# Designing a minibinder for an HTH HARE-type domain

An arginine on one of the target's helices offers a binder both a long side chain to lean on and a positive charge. The target is an HTH HARE-type domain-containing protein from the DPANN group, and its partner is an 88-residue minibinder. All structures and binding changes here are computed by a model, not measured.

Target sequence: MAKKSSKSFYSLAQKVLQESKKPMHYAEITKEILKVKESKGKTPERTVIAVIMRDTHNVFTRQGEGIFGLTSFKESGKPSSI

Starting binder: SEEEEEGLEYEEDDMDAGTVLAIAARRLRRRLRRLGLERRSARLYRRLMNSVRMVAIWERRDPRKFLKYANRFWDISKRMQAMIKAAQ

Predicted complex (target, then binder):
Amino acid sequence: MAKKSSKSFYSLAQKVLQESKKPMHYAEITKEILKVKESKGKTPERTVIAVIMRDTHNVFTRQGEGIFGLTSFKESGKPSSI
Amino acid sequence: SEEEEEGLEYEEDDMDAGTVLAIAARRLRRRLRRLGLERRSARLYRRLMNSVRMVAIWERRDPRKFLKYANRFWDISKRMQAMIKAAQ
Repeated sequence: MAKKSSKSFYSLAQKVLQESKKPMHYAEITKEILKVKESKGKTPERTVIAVIMRDTHNVFTRQGEGIFGLTSFKESGKPSSI
Repeated sequence: SEEEEEGLEYEEDDMDAGTVLAIAARRLRRRLRRLGLERRSARLYRRLMNSVRMVAIWERRDPRKFLKYANRFWDISKRMQAMIKAAQ
């Protein structure tokens, strides 16, 4: 029996980006999601981008055409001048 | 083990993108209405719903037009969410 996650596309997209620690194209995000979650929708990539774009909790950033990251990525360490 | 796919699906995860965004747009309007901002956001909401309609039309027909109108949804919805944040 294949592994099956009960988490939503929204939650899994957030987890995929947290683990990658860098922005990703939504097609790549969807590829990672479908490794652990079965989809019965006709167009899972488009559903994934839609849930990212509605962004209920304001955790995503759009970095380019179809490329998304997390708001937390902006907090990576900065060089200290001191 | 048993295959248990029926009745346990997240409704959103199996929806078309246009349906996901339509539900989200109605939620944004309700939040703005609760804050007394429905009239001040009415033009944005009309444009948001136009982008949702275009997503629904193009999502299986033209990937470029689908993405164009999905990006328009993002831009407008973020402006509406900023109005909500400023009012809270």

That arginine, target Arg46, meets binder residues Ala17, Glu59 and Phe66. Every swap below is made in the binder, and each mutant is compared with the incumbent, the best design so far.

## 1. Positions 21 and 74

Serine goes in place of Leu21, which rests on target Ala50, and arginine in place of Trp74, which covers target Met53, Phe60, Thr61, Arg62 and Phe68. How does this mutant bind compared with the start?

Prediction: Far more weakly. Ser21 only grazes target Met53, while Arg74 keeps that contact, pairs with target Asp55 and bonds to nearby backbone. The binder shifts. Lost nonpolar packing may be responsible, but the swaps cannot be judged separately.

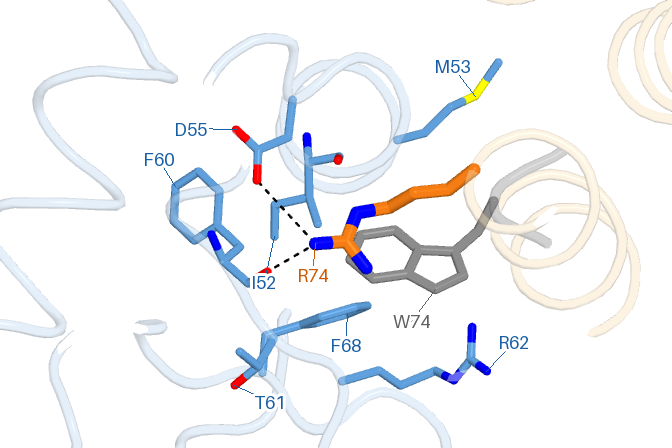
Arginine (orange) in place of Trp74 (gray), with target residues including Met53, Asp55 and Phe60 in blue. The close-ups each come from a single predicted structure, whose polar contacts are dashed; the text counts only contacts that most of the models share.

## 2. Position 9

Aspartate goes in place of Glu9, a first-helix residue with no lasting target contact. Should we expect binding to be kept, gained or lost?

Prediction: Likely kept, and the incumbent stays. Asp9 touches target Ser8 and forms a salt bridge with target Arg54, perhaps too exposed to water to add much.

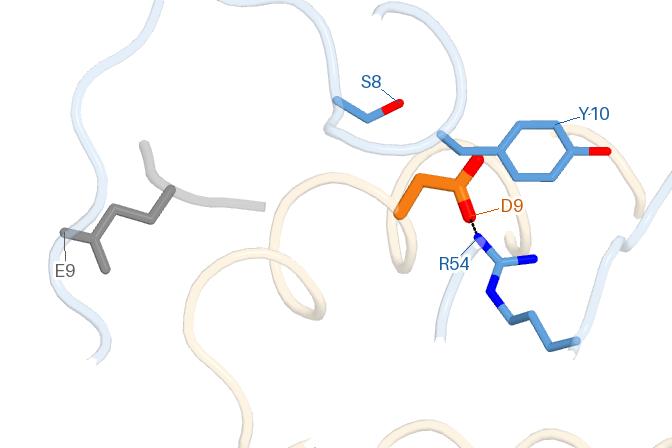
Aspartate in place of Glu9 near target Ser8 and Arg54, with the old binder overlaid on the new pose.

## 3. Positions 13 and 66

This mutant has tyrosine in place of Asp13 and lysine in place of Phe66. Asp13 touches target Ser8, bonds to the Phe9 backbone and pairs with Lys37; Phe66 lies against target Arg46 and Ile49. Is binding predicted to strengthen or weaken?

Prediction: It weakens greatly. The binder moves, Tyr13 hardly reaches the target, and Lys66 sits near the positive target Arg46. Both the lost aspartate bonds and charge repulsion could contribute.

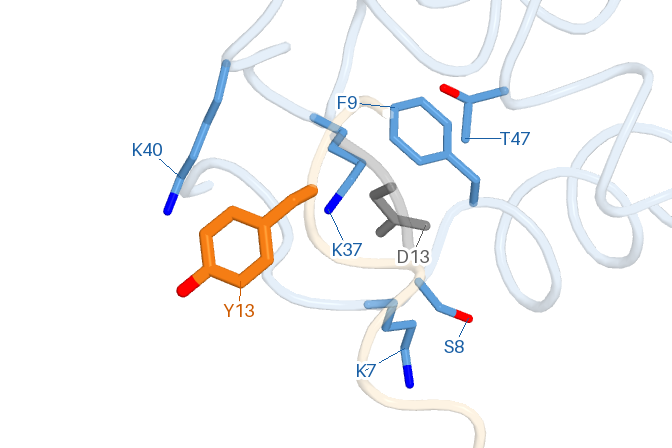
Tyrosine in place of Asp13, with target Ser8, Phe9 and Lys37.

## 4. Positions 17 and 73

Serine goes in place of Ala17, which rests on target Arg46, and lysine in place of Phe73, which skims target Met53 and Arg54. Gain, loss or wash?

Prediction: A large loss. Ser17 and Lys73 bond to the target backbone at Arg46 and Met53, respectively, but binder Asp14 and Met15 lose their bonds to target Lys40 and Thr47. The new hydrogen bonds apparently fail to compensate.

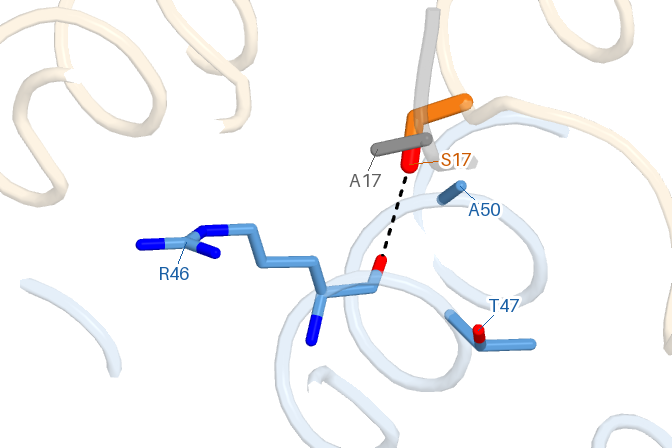
Serine in place of Ala17, with target Arg46, Thr47 and Ala50.

## 5. Positions 10, 59 and 66

Phenylalanine goes in place of Tyr10, aspartate in place of Glu59 and arginine in place of Phe66. Tyr10 has no regular target partner, Glu59 bonds through its backbone to target Arg46, and Phe66 covers target Arg46 and Ile49. How does binding compare with the incumbent's?

Prediction: It is much weaker. Phe10 stays clear, and Asp59 pairs with target Arg46. Arg66 bonds to target Tyr26 but brings a like charge against Arg46, a plausible though unisolated cause.

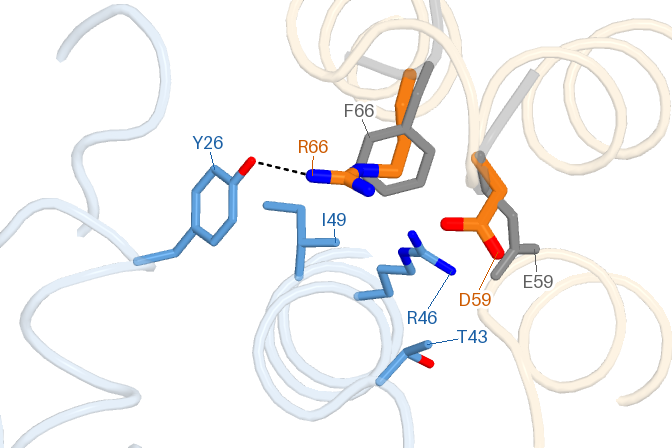
Arginine in place of Phe66 and aspartate in place of Glu59, with target Tyr26, Arg46 and Ile49.

## 6. Position 1

Asparagine goes in place of Ser1, which has no stable hold on the target. Is this mutant expected to keep, gain or lose binding?

Prediction: Likely to keep it, and the swap is not adopted. Asn1 finds no partner either, which probably explains the indifference.

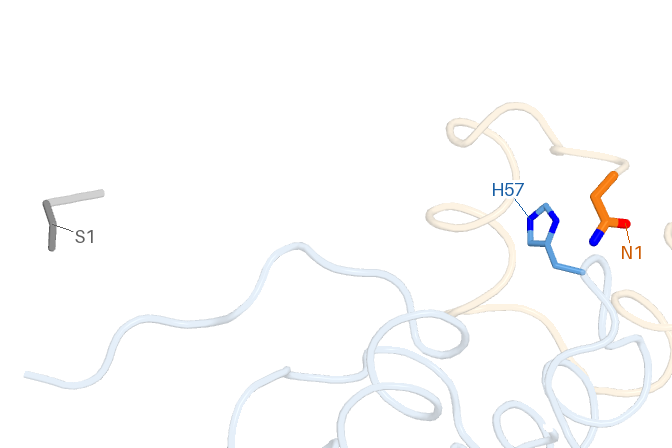
Asparagine in place of Ser1, with target His57 and the old binder overlaid on the new pose.

## 7. Positions 13, 21 and 27

Asparagine goes in place of Asp13, and tyrosine in place of both Leu21 and Arg27. Asp13 engages target Ser8, Phe9 and Lys37, Leu21 meets target Ala50, and Arg27 brushes target Thr56. Does modelled binding strengthen or weaken?

Prediction: It weakens sharply. The binder cannot be placed with confidence, so there are no reliable contacts to explain why.

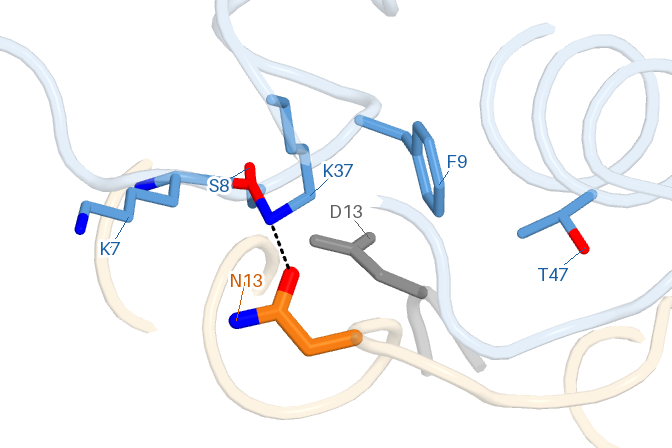
Asparagine in place of Asp13, with target Ser8, Phe9 and Lys37.

## 8. Positions 13, 21 and 67

Phenylalanine goes in place of both Asp13, the partner of target Phe9 and Lys37, and Leu21, on target Ala50. Glutamine goes in place of Leu67, which skims target Tyr26, Ile49 and Glu65. Is that a gain, a loss or a wash?

Prediction: A heavy loss. Phe21 adds contact with target Met53 and Gln67 remains marginal, but Phe13 merely brushes target Thr47 as the binder shifts. A ring cannot reproduce the aspartate's polar bonds, which may outweigh the added packing.

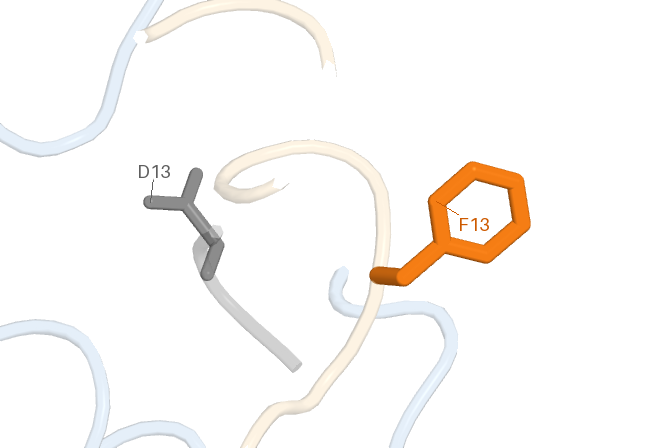
Phenylalanine in place of Asp13, with the old binder overlaid on the new pose and no target residue near enough to draw.

## 9. Positions 13, 71 and 74

Glutamine goes in place of Asp13, tyrosine in place of Asn71 and phenylalanine in place of Trp74. Asp13 holds target Phe9 and Lys37, Asn71 bonds to target Arg62, and Trp74 covers the patch around target Met53. How does this mutant bind relative to the incumbent?

Prediction: Far more weakly. Both new rings lie against target Met53 and Arg62, but the binder shifts and Gln13 loses the aspartate's partners. Packing by the fourth helix seemingly cannot make up for a loosened first helix.

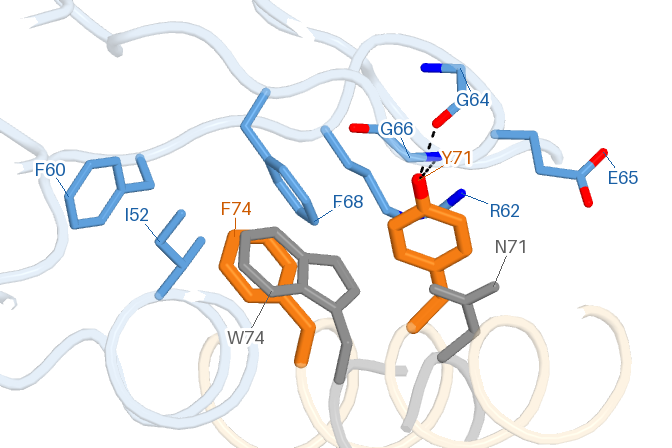
Phenylalanine in place of Trp74 and tyrosine in place of Asn71, with target Phe60, Arg62 and Phe68.

## 10. Positions 16, 63 and 68

Proline goes in place of Asp16, glutamate in place of Pro63 and arginine in place of Lys68. Asp16 grazes target Thr47, Pro63 grazes target Arg46, and Lys68 has no lasting contact. Should binding be kept, gained or lost?

Prediction: Likely gained, and all three swaps enter the incumbent. Glu63 bonds to target Tyr26 and rests on Arg46, despite the nearby negative target Glu45. Binder Leu67 also settles on that tyrosine. Pro16 and Arg68 add no contacts, although proline might stiffen its loop, so the credit cannot be assigned.

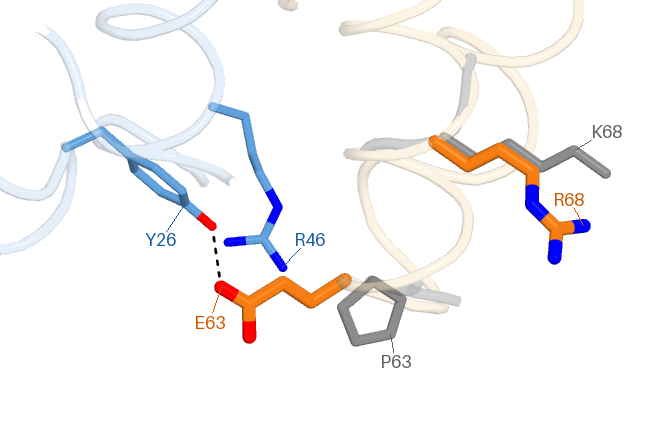
Glutamate in place of Pro63 and arginine in place of Lys68, with target Tyr26 and Arg46.

## 11. Position 78

Asparagine goes in place of Lys78, which forms a salt bridge with target Asp55 and a hydrogen bond with target Asn58. Is this predicted to strengthen or weaken binding?

Prediction: To strengthen it, so Asn78 is carried forward. It has no steady partner itself, but binder Trp74 now reaches target Ile52, and binder Gln81 engages target Asp55 and Thr56. The shorter side chain may let its neighbours sit better.

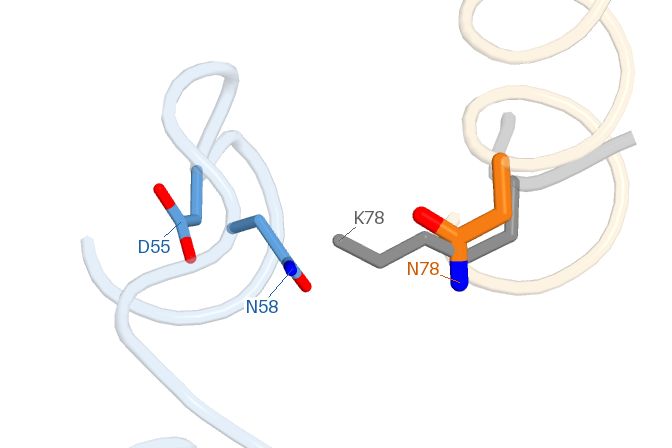
Asparagine in place of Lys78, with target Asp55 and Asn58.

## 12. Positions 65 and 74

Arginine goes in place of Lys65, which lacks a target partner, and lysine in place of Trp74, which spans target Ile52, Met53, Phe60, Thr61, Arg62 and Phe68. Gain, loss or wash?

Prediction: A gain, and both swaps are kept. Arg65 stays clear, while Lys74 lies along target Met53 and Arg62 and bonds to the Asp55 backbone. A nonpolar stem with a polar tip may suit this spot. Arginine offered similar chemistry in mutant 1, but alongside Ser21 and in an earlier design.

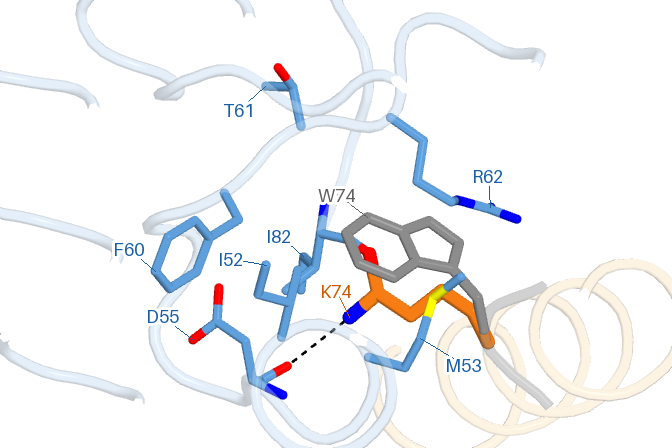
Lysine in place of Trp74, with target Met53, Asp55 and Arg62.

## 13. Positions 14, 63 and 73

Glutamate goes in place of Asp14, alanine in place of Glu63 and leucine in place of Phe73. Asp14 bonds to the target Lys40 backbone, Glu63 engages target Tyr26 and Arg46, and Phe73 skims target Met53 and Arg54. How does binding compare with the incumbent's?

Prediction: It is far weaker. Glu14 trades the backbone bond for a salt bridge with target Lys40, Ala63 hardly reaches the target, and Leu73 has no firm contact. The binder shifts and its Asp13 loses contacts, suggesting damage in several places.

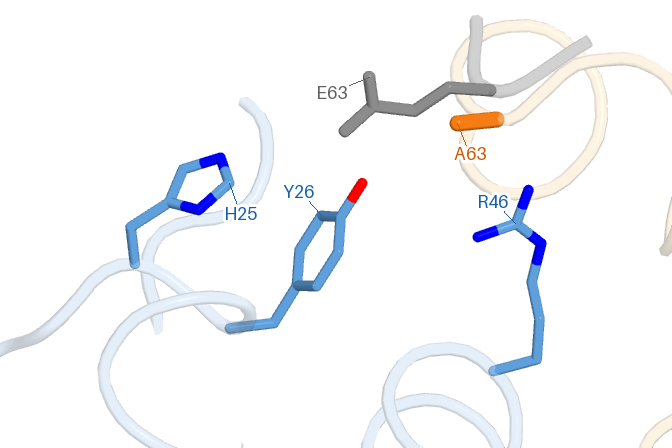
Alanine in place of Glu63, with target His25, Tyr26 and Arg46.

## 14. Position 14

Threonine goes in place of Asp14, which touches target Lys40 and bonds to its backbone. Would you expect binding to be kept, gained or lost?

Prediction: Likely lost. Thr14 only brushes target Lys40 and Gly41. With no other contacts changing, the missing aspartate interaction is the probable reason for the drop.

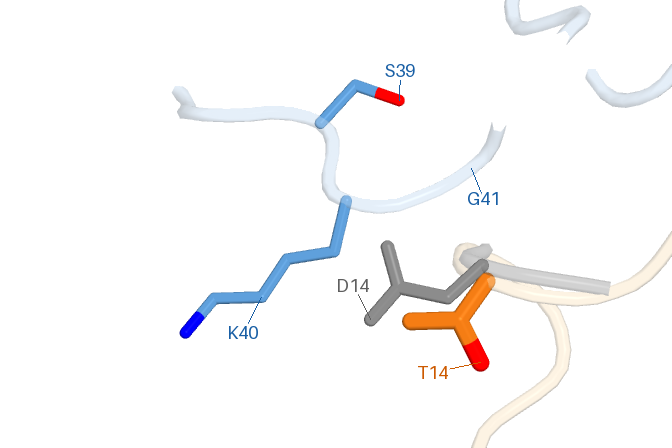
Threonine in place of Asp14, with target Ser39, Lys40 and Gly41.

## 15. Positions 9 and 24

Histidine goes in place of Glu9, which now bonds to target Ser8 and touches target Tyr10. Glycine goes in place of Ala24, which rests on target Arg54. Does predicted binding strengthen or weaken?

Prediction: Neither; it stays about the same, and the incumbent stands. His9 just grazes target Ser8, and Gly24 target Arg54, so the original contacts probably contribute little.

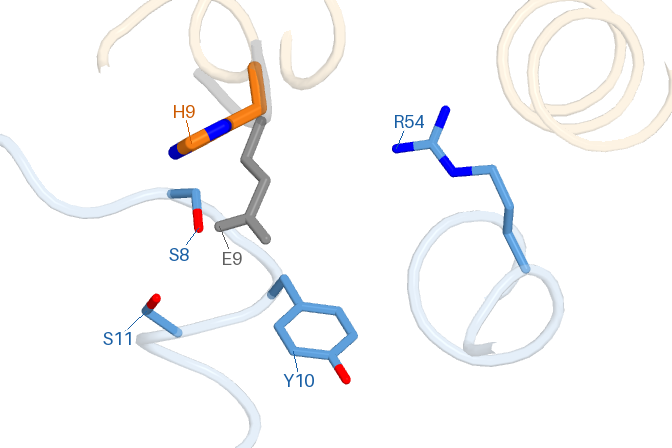
Histidine in place of Glu9, with target Ser8, Tyr10 and Arg54.

## 16. Position 59

Aspartate goes in place of Glu59, which bonds to target Thr43 and, through its backbone, to target Arg46. A gain, a loss or a wash?

Prediction: A wash, so Glu59 stays. Asp59 forms a salt bridge with target Arg46, apparently an even trade. This suggests that the loss in mutant 5 came from its other swaps.

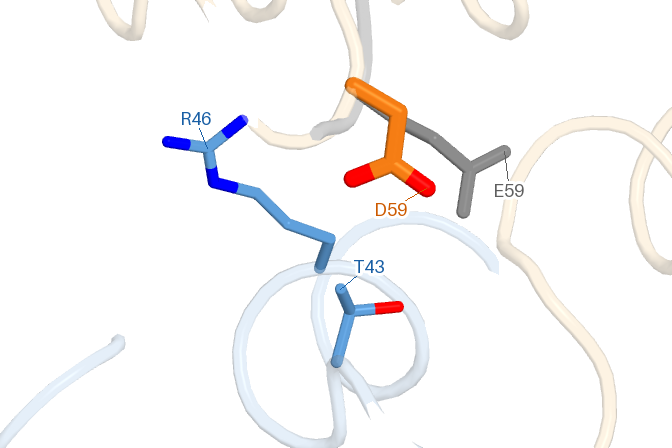
Aspartate in place of Glu59, with target Thr43 and Arg46.

## 17. Positions 13 and 66

Glutamate goes in place of Asp13, which engages target Ser8, Phe9 and Lys37, and isoleucine in place of Phe66, on target Arg46 and Ile49. How does this mutant bind compared with the incumbent?

Prediction: Much more weakly. Glu13 keeps the charge but loses the bonds, and Ile66 meets target Arg46 but misses Ile49. Shape seems to matter at one or both positions.

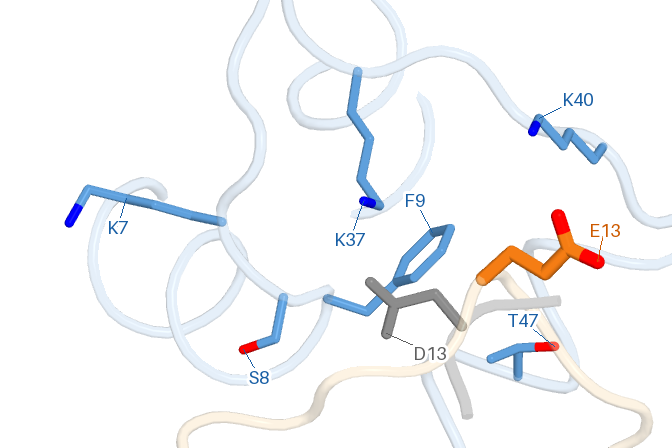
Glutamate in place of Asp13, with target Phe9, Lys37 and Lys40.

## 18. Position 9

Aspartate again goes in place of Glu9, this time with the glutamate touching target Ser8 and Tyr10. Is binding expected to be kept, gained or lost?

Prediction: Likely kept, leaving the incumbent unchanged. Asp9 makes no lasting contact, while the binder's own Tyr10 reaches target Ser8. Position 9 again appears tolerant.

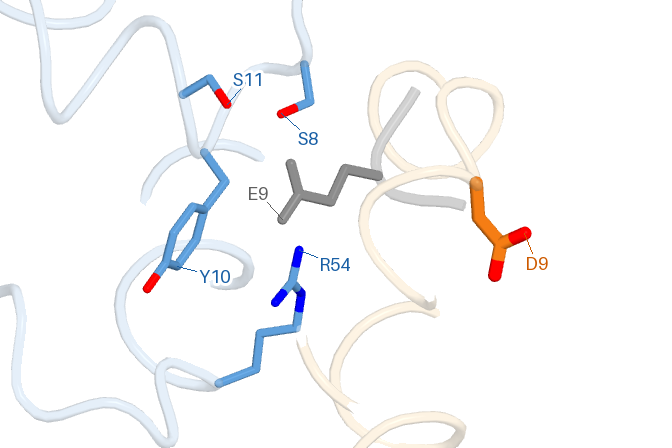
Aspartate in place of Glu9, with target Ser8, Tyr10 and Arg54.

## What the predictions favor

The best design is mutant 12, predicted to bind far better than the start, with a confidently modelled interface. It carries Pro16, Glu63, Arg65, Arg68, Lys74 and Asn78.

Final binder: SEEEEEGLEYEEDDMPAGTVLAIAARRLRRRLRRLGLERRSARLYRRLMNSVRMVAIWERRDERRFLRYANRFKDISNRMQAMIKAAQ

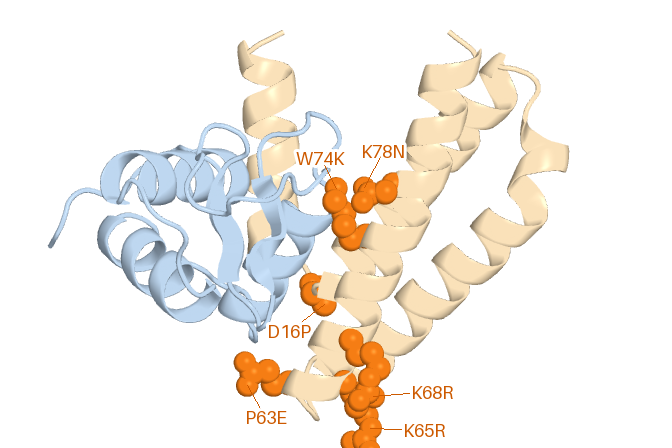
The whole final complex, with the target pale blue, the binder pale orange and side chains that differ from the start as orange spheres.

The predictions favor two short acids on the binder's first helix: Asp13 for target Lys37 and the Phe9 backbone, and Asp14 for the target Lys40 backbone. A single swap supports Asp14. Every mutant lacking Asp13 fares far worse, though each carries other swaps too.

In the middle, they favor nonpolar side chains: binder Ala17 and Phe66 against target Arg46, Phe66 also on target Ile49, and Leu21 on target Ala50. This evidence also comes from combined swaps. Binder Val20 and Ala70 add untested packing.

Along the fourth helix, the favored combination has Glu63 reaching target Tyr26, Asn71 and Asp75 bonding to target Arg62, Lys74 lying across target Met53, and asparagine rather than lysine at 78. Binder positions 1, 9, 24 and 59 appear more forgiving.

The predictions argue against positive charge at binder position 66 beside target Arg46, and against new contacts that come at the cost of the two aspartates' hold on the target backbone.